# An antibody Fv against a HicB-like antitoxin

## The starting design

The target was a HicB-like antitoxin domain-containing protein from Chloroflexota, possibly just one domain of it.

Target sequence: MDRMAVATGLKYPAIIDGELGGYGVIIPDIPGVCGAMGDTVDEALTNAEEVLKIFVELIEADGGVVPPPSDPATLELEPGEMIAYVPLRVTAPTA

Starting Fv: VH: EVQLVESGGGLVQPGGSLRLSCAASGYLSSRDDINWVRQAPGKGLEWVGWIYVGTGFTTYAADFKRRFTFSLDTSKSTAYLQMNSLRAEDTAVYYCAKPLYDPGPNSGGFFVWGQGTLVTVSS VL: DIQLTQSPSSLSASVGDRVTITCSASQDVPSTYNWYQQKPGKAPKVLIYFTNHLQSGVPSRFSGSGSGTDFTLTISSLQPEDFATYYCQQSYVIFITFGQGTKVEIK

Backbone model:
Amino acid sequence: MDRMAVATGLKYPAIIDGELGGYGVIIPDIPGVCGAMGDTVDEALTNAEEVLKIFVELIEADGGVVPPPSDPATLELEPGEMIAYVPLRVTAPTA
Amino acid sequence: EVQLVESGGGLVQPGGSLRLSCAASGYLSSRDDINWVRQAPGKGLEWVGWIYVGTGFTTYAADFKRRFTFSLDTSKSTAYLQMNSLRAEDTAVYYCAKPLYDPGPNSGGFFVWGQGTLVTVSS
Amino acid sequence: DIQLTQSPSSLSASVGDRVTITCSASQDVPSTYNWYQQKPGKAPKVLIYFTNHLQSGVPSRFSGSGSGTDFTLTISSLQPEDFATYYCQQSYVIFITFGQGTKVEIK
């Protein structure tokens, strides 16, 4: 049973890597974003949004501190990599 | 090609402390995560946790969160595992390991491993 | 917490046999799965990543398959050098879980 995800206004710079049929998304500010992949760029970014949401919710539930988004100008890209943004959404809190 | 070498293992008494090092032979990328995996004699692999080079963020498996601490010295390309309040059941070979980042998705698989360092906790 | 259960825990087989090792996750979550081979006194090495992608240099007799919670490593024709312990591994967001291992002994 899933609750509605709510926009936070934050977005994380991301790196898209791969080619048609095998794209992945790297969010340099967020460690271990496994499963953020897809056959298309749009699918990979959609999955990255879900993985980011889960990561943040897990860390905050444990009382930890989520790394803030960094400036994309500081990213070091490998050949063939593209920049994108992944918005952070969270499950709406229960009153 | 990055190689990992663990050091600092040895014999220690219960309740003691020990610091392990994981030295990389080359450049560690800000995208690298350095994982610690241990293996007790005759037993399977057990993930201890990891440290993210880019931010210093740490994640621990639940059993280790209170006694083990990771740190990183990026100027030396070296990760550290500080172990405190050691117990006999902490006797194991300790590996450091990392994924390769590369054009393409990250599987979370550890493609680079050190050869391990033995920690023996015994009276 | 997610648990990975491998089956069998050990097996004996003859050279040329087809060997199948299974790995079952306790929950169906978005994750990736990898397989390792470990020989005595050595660090593990990746055989299969992303369920079914064969690592460079790994013989084609190794293959992986699966979806949901059930995953399989297959050795189509066992060779003497395949005498080892095999581990499955799940990566779920930031957490890593290993199966308990399957020891393959050659008769």

The structures and binding effects described here may be plausible, but all were computed and none measured. Numbering runs sequentially along each chain, without an antibody scheme, and binder residues are labelled heavy or light.

At the start, heavy Trp50, Tyr52 and Phe57 of CDR-H2 gathered around target Pro31. Heavy Phe57 also reached the target helix carrying Phe55, as did light Val93 and Ile94. Light Phe50 and heavy Pro105 lay against target Met37, while heavy Arg31 and Lys65 formed salt bridges with target Glu81 and Asp62, respectively. Each mutant was built on the current lead, initially this design, and compared with it.

## The target's Pro31 loop and Phe55 helix

Heavy Pro105→Ile and light Val93→Ser were made together. The proline had touched target Gly24 and Met37, the valine target Ile54 and Phe55. For binding to the target, the pair was predicted to be harmful. No reliable pose emerged, though a polar serine plausibly suited the hydrophobic helix less than valine did.

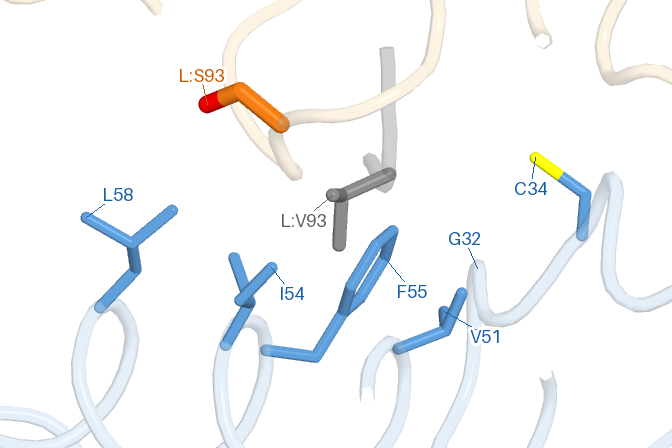
Light Val93→Ser near target Ile54 and Phe55, with the old side chain gray, the new one orange and target residues blue. The close-ups each come from a single predicted structure, whose polar contacts are dashed; the description keeps to bonds found in a majority of the models.

Light Val93→Met, at the same helix contact, came with heavy Tyr52→Leu. The tyrosine had rested on target Pro28, Ile30 and Pro31 and hydrogen-bonded to the Pro28 backbone. With both replacements, the complex was expected to be much less stable. Its placement was again uncertain; losing an aromatic ring beside the target's prolines may have contributed.

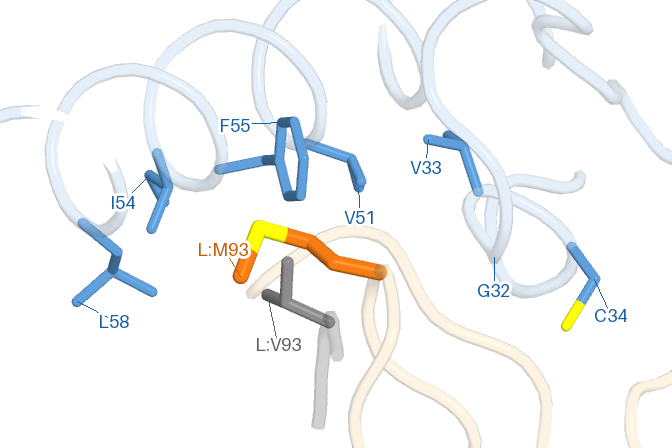
Light Val93→Met beside target Val51, Ile54 and Phe55.

Another mutant combined heavy Tyr52→Trp, at that proline loop, with heavy Asp102→Arg, heavy Ser107→Gly and light Pro30→Ile. The aspartate had grazed target Asp17, the serine had grazed target Cys34, and the proline had no lasting contact. This Fv was predicted to bind better and became the current lead. In a shifted pose, heavy Arg102 formed salt bridges with target Asp17 and Glu81 and a hydrogen bond to the Pro79 backbone. Heavy Trp52 covered target Pro31, light Ile30 met target Asn47, and heavy Tyr101 gained a hydrogen bond to target Glu78. A positive charge in place of a negative one among acids was a likely benefit, although no replacement was isolated.

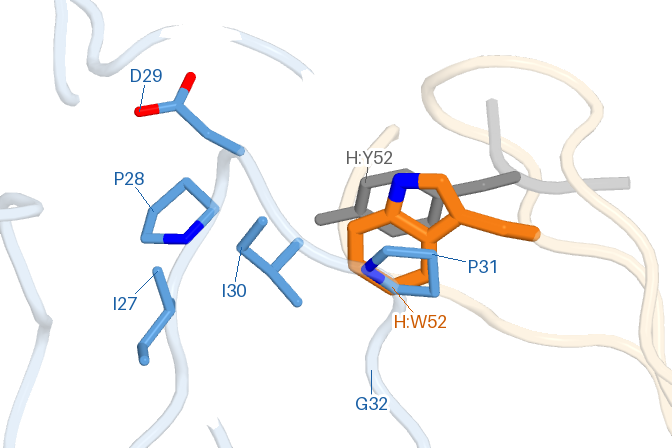
Heavy Tyr52→Trp beside target Pro28, Ile30 and Pro31.

## The acidic patch and the hydrophobic contacts

Heavy Arg102→Phe replaced the partner of target Asp17 and Glu81, while heavy Phe57→Val replaced the ring lying on target Pro31, Phe55 and Ile59. The computed effect on binding was strongly negative. The new phenylalanine only brushed target Glu81, and the valine held no contact, suggesting that both charge pairing and hydrophobic reach had been missed.

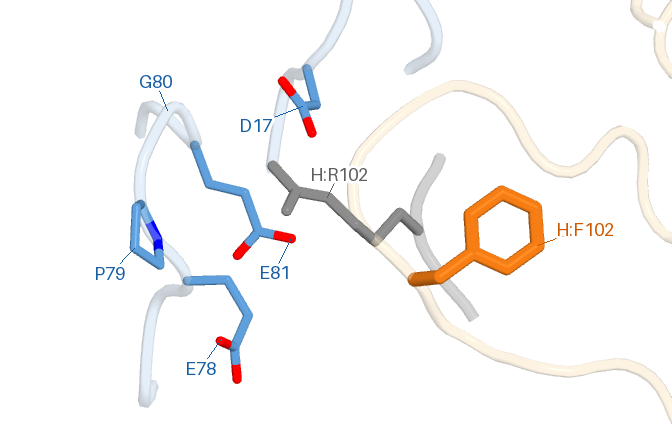
Heavy Arg102→Phe near target Asp17, Glu78 and Glu81.

Heavy Arg31→Asp was paired with light Ile30→Met. The arginine had engaged target Ile26, Glu81 and the Glu76 backbone, and the isoleucine target Asn47. The combination was modelled as harmful to binding. The pose moved, and while the methionine still met target Asn47, the aspartate merely skimmed target Pro28. The lost salt bridge was the likelier cause.

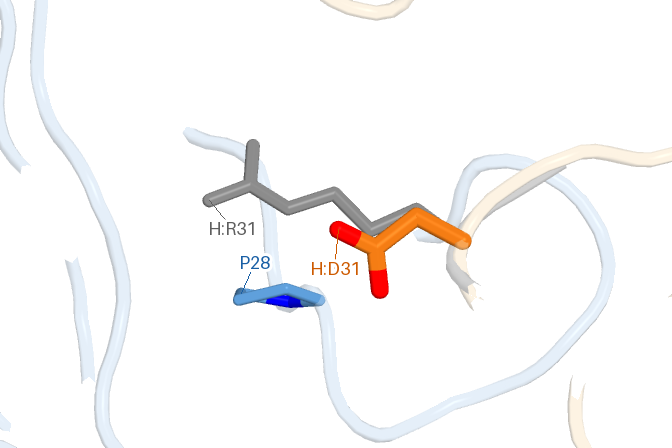
Heavy Arg31→Asp near target Pro28, with the old binder laid onto the new pose.

One mutant carried heavy Phe57→Ser with light Phe50→Leu, Ser91→Ala and Tyr92→Met. Heavy Phe57 had spanned the target's loop and helix, light Phe50 had covered target Met37 and Gly38, and the other two had made backbone hydrogen bonds with target Gly35. The resulting complex was predicted to be far less stable. No dependable pose was found, so the removal of three aromatic rings remained only a possible explanation.

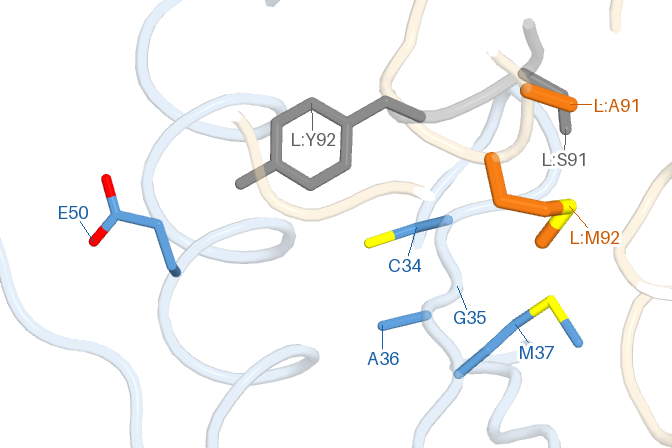
Light Tyr92→Met and Ser91→Ala near target Cys34, Gly35 and Met37.

Heavy Arg102→Lys, at target Asp17 and Glu81, accompanied light Val93→Ile, whose valine had touched target Val51 and Ile54. With these two, the Fv was expected to bind worse. The lysine made no persistent contact, and the isoleucine kept only target Ile54. Charge alone seemed insufficient, perhaps because arginine's broad guanidinium group can serve several partners at once.

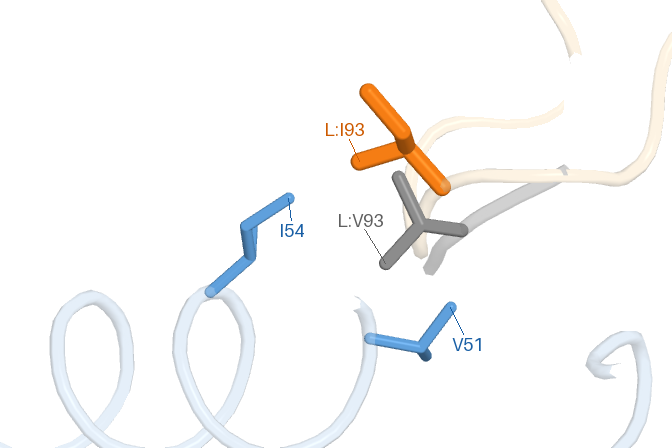
Light Val93→Ile beside target Val51 and Ile54.

## CDR-H3 and the target's strands

Heavy Pro103→Gly was combined with heavy Phe57→Asp. The proline had nestled against target Ile15, Asp17, Gly24, Val25 and Ile26, and the phenylalanine against target Pro31, Phe55 and Ile59. The predicted effect on binding was severely negative. The Fv adopted a different pose, with the aspartate disengaged and the glycine making only glancing contacts. Glycine probably loosened the loop, and a carboxylate was a poor match for a nonpolar surface.

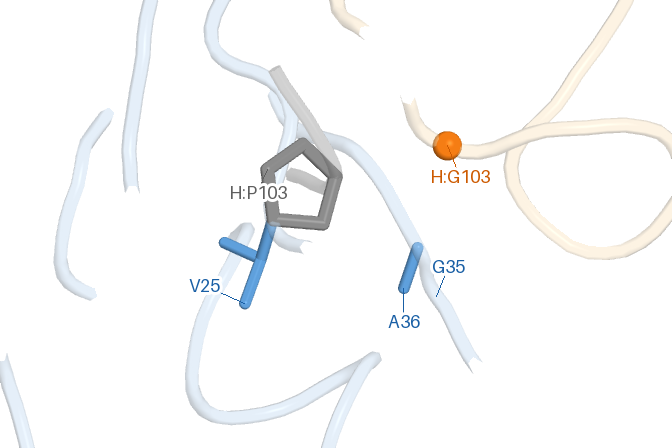
Heavy Pro103→Gly near target Val25, Gly35 and Ala36, with the old binder laid onto the new pose.

Heavy Gly104→Trp, at a residue that had lightly touched target Asp17, Gly24 and their neighbours, came with heavy Arg31→Tyr, at a partner of target Glu81. For binding, these were predicted to be detrimental. The tryptophan settled on target Asp17 and Ile26 and the tyrosine on target Pro28, but heavy Arg102 lost its hydrogen bond to target Pro79. The new packing apparently did not repay that loss and the missing salt bridge.

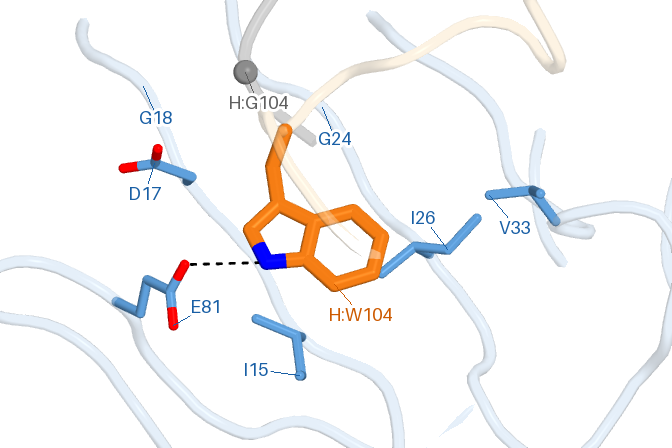
Heavy Gly104→Trp near target Asp17, Gly24 and Ile26.

Heavy Arg31→Leu and Trp52→Glu were joined by light Ser91→Asp and Tyr92→Asn. The old heavy residues had engaged target Glu81 and Pro31, respectively, and the light pair the backbone of target Gly35. The modelled complex was much less stable. It could not be placed with confidence, but removing a positive charge and adding two negative ones probably sat badly with this acidic target.

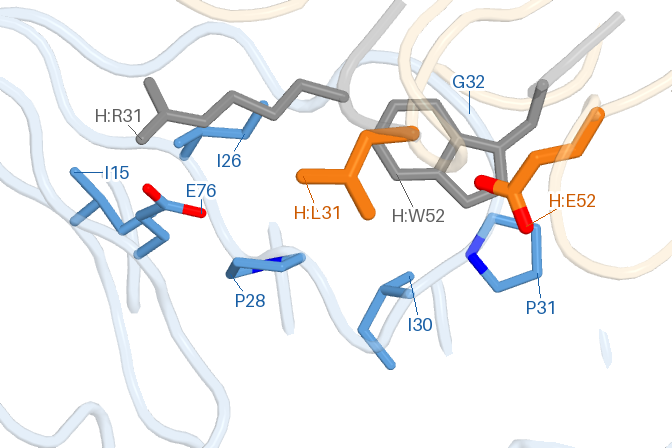
Heavy Arg31→Leu and Trp52→Glu near target Ile26, Pro31 and Glu76.

Heavy Pro103→Thr, on the target's strands, was tested with light Phe50→Leu, on target Met37 and Gly38. The Fv was predicted to bind far worse. Threonine retained only target Gly24 and Ile26, and leucine only target Met37. Proline's compact, rigid ring may have been needed to fit the strands, though the leucine could also have contributed.

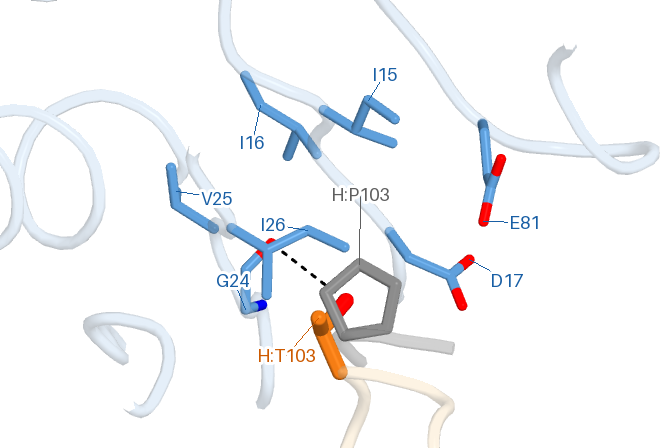
Heavy Pro103→Thr beside target Ile15, Gly24 and Ile26.

Heavy Pro103→Glu changed the same strand contact, and heavy Phe57→Tyr the ring on target Pro31, Phe55 and Ile59. The expected effect on binding was negative. The tyrosine kept target Pro31 and Ile59, while the glutamate traded proline's packing for a backbone hydrogen bond to target Asp17. Keeping an aromatic ring may explain why the loss was milder than in the other mutants at heavy position 57.

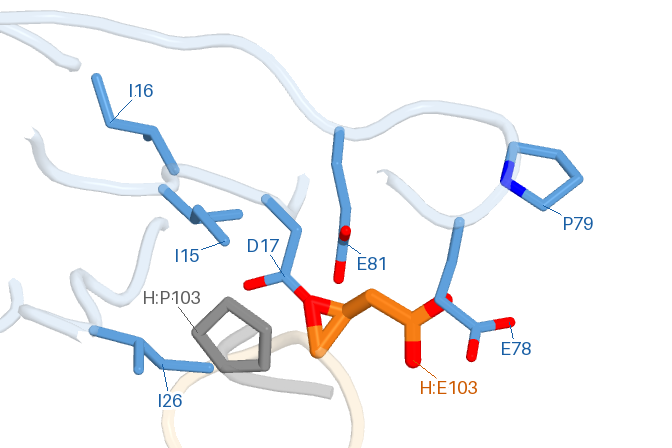
Heavy Pro103→Glu near target Asp17, Glu78 and Glu81.

## Around target Cys34 and Met37

Light Phe50→Ile and Ser91→Asn replaced residues that had touched target Met37 and Gly38 and the Gly35 backbone, respectively. For binding, the pair was computed to be roughly inconsequential, and the current lead stayed. Isoleucine held target Met37 and asparagine leaned on target Cys34. Added helix packing by light Ile30 and Val93 may have offset losses such as heavy Tyr101's hold on target Glu78.

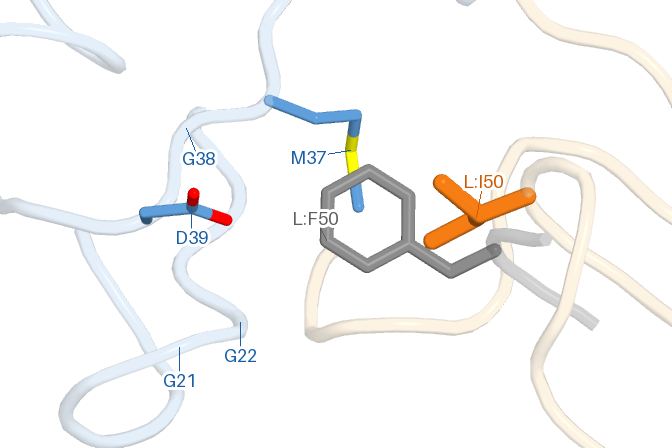
Light Phe50→Ile beside target Met37 and Gly38.

Heavy Asp33→Tyr and Gly108→Ser altered two marginal contacts, the first with target Gly32 and Val33, the second with target Cys34. With them, the complex was predicted to be more stable, and this mutant became the current lead. Tyrosine packed against target Gly32 and serine against target Cys34, while light Val93 gained a backbone hydrogen bond to that cysteine. The larger side chains probably filled spare room along this uncharged loop.

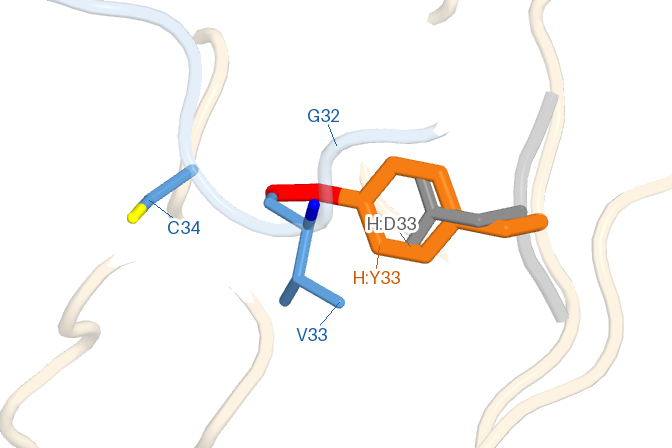
Heavy Asp33→Tyr beside target Gly32, Val33 and Cys34.

Heavy Leu100→Ser was made with light Ser91→Ile. The leucine had no regular target contact, and the serine had by then come to rest on target Cys34. The Fv was expected to bind better, and both replacements entered the current lead. Neither new residue touched the target consistently, so the contacts did not explain the gain.

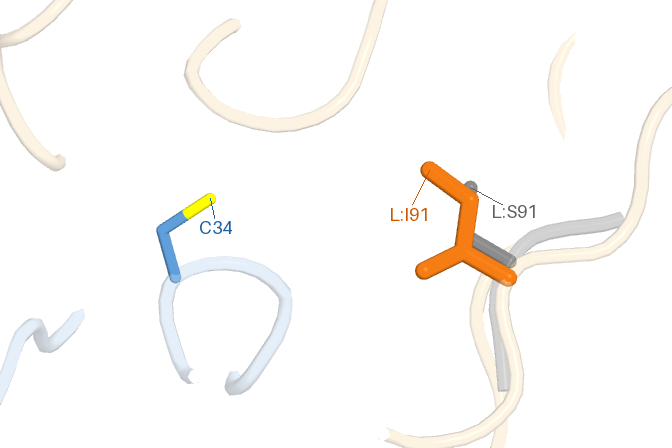
Light Ser91→Ile near target Cys34.

Heavy Tyr101→Asp came with heavy Pro105→His. The tyrosine had packed against and hydrogen-bonded to target Glu78, and the proline had just reached target Gly18. The predicted effect on binding was negative. In a shifted pose, histidine met target Met37, but aspartate found no partner and heavy Arg102 lost target Glu78 and Pro79. Repulsion from the acidic patch was a plausible cause.

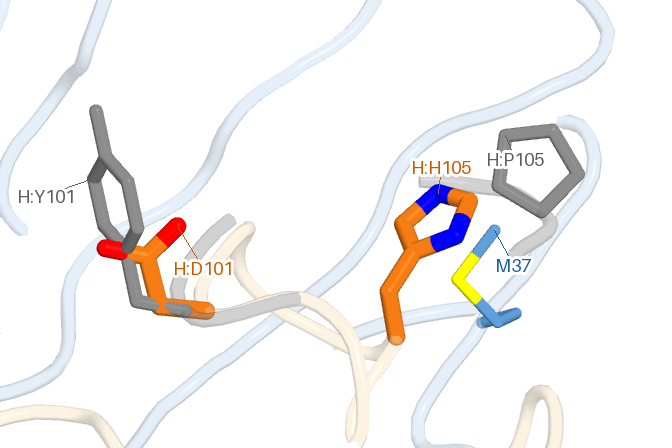
Heavy Pro105→His and Tyr101→Asp, with target Met37 drawn and the old binder laid onto the new pose.

## The resulting interface

The best design carried heavy Asp33→Tyr, Tyr52→Trp, Leu100→Ser, Asp102→Arg, Ser107→Gly and Gly108→Ser, with light Pro30→Ile and Ser91→Ile. It was predicted to bind far better than the start, with a confidently modelled interface.

Best design: VH: EVQLVESGGGLVQPGGSLRLSCAASGYLSSRDYINWVRQAPGKGLEWVGWIWVGTGFTTYAADFKRRFTFSLDTSKSTAYLQMNSLRAEDTAVYYCAKPSYRPGPNGSGFFVWGQGTLVTVSS VL: DIQLTQSPSSLSASVGDRVTITCSASQDVISTYNWYQQKPGKAPKVLIYFTNHLQSGVPSRFSGSGSGTDFTLTISSLQPEDFATYYCQQIYVIFITFGQGTKVEIK

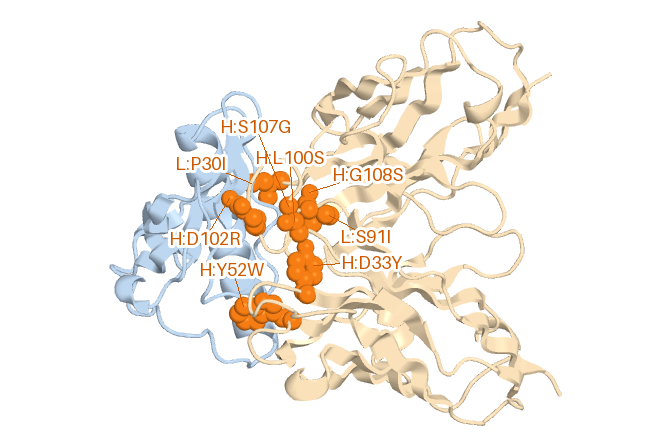
The whole final complex, with the target pale blue, the binder pale orange and side chains that differ from the start as orange spheres.

## What the target wants

Because replacements always came in groups, preferences at single positions were inferences. The predictions favored arginines at heavy 31 and 102 facing the acidic patch of target Asp17, Glu78 and Glu81, with heavy Tyr101 on Glu78 and heavy Pro103 fitted against the strands. They favored aromatic rings at heavy 50, 52 and 57 around target Pro31, and tyrosine at heavy 33 by target Gly32 and Cys34. The target's helical face suited nonpolar packing from light Ile30, Val93 and Ile94. Light 50 covered target Met37 with phenylalanine or, in one mutant, isoleucine, and light 91 accepted several uncharged side chains.

The predictions disfavored new acids near the acidic patch or Pro31, lysine in place of heavy Arg102, small side chains at heavy 57, and every tested replacement of heavy Arg31, heavy Pro103 or light Val93.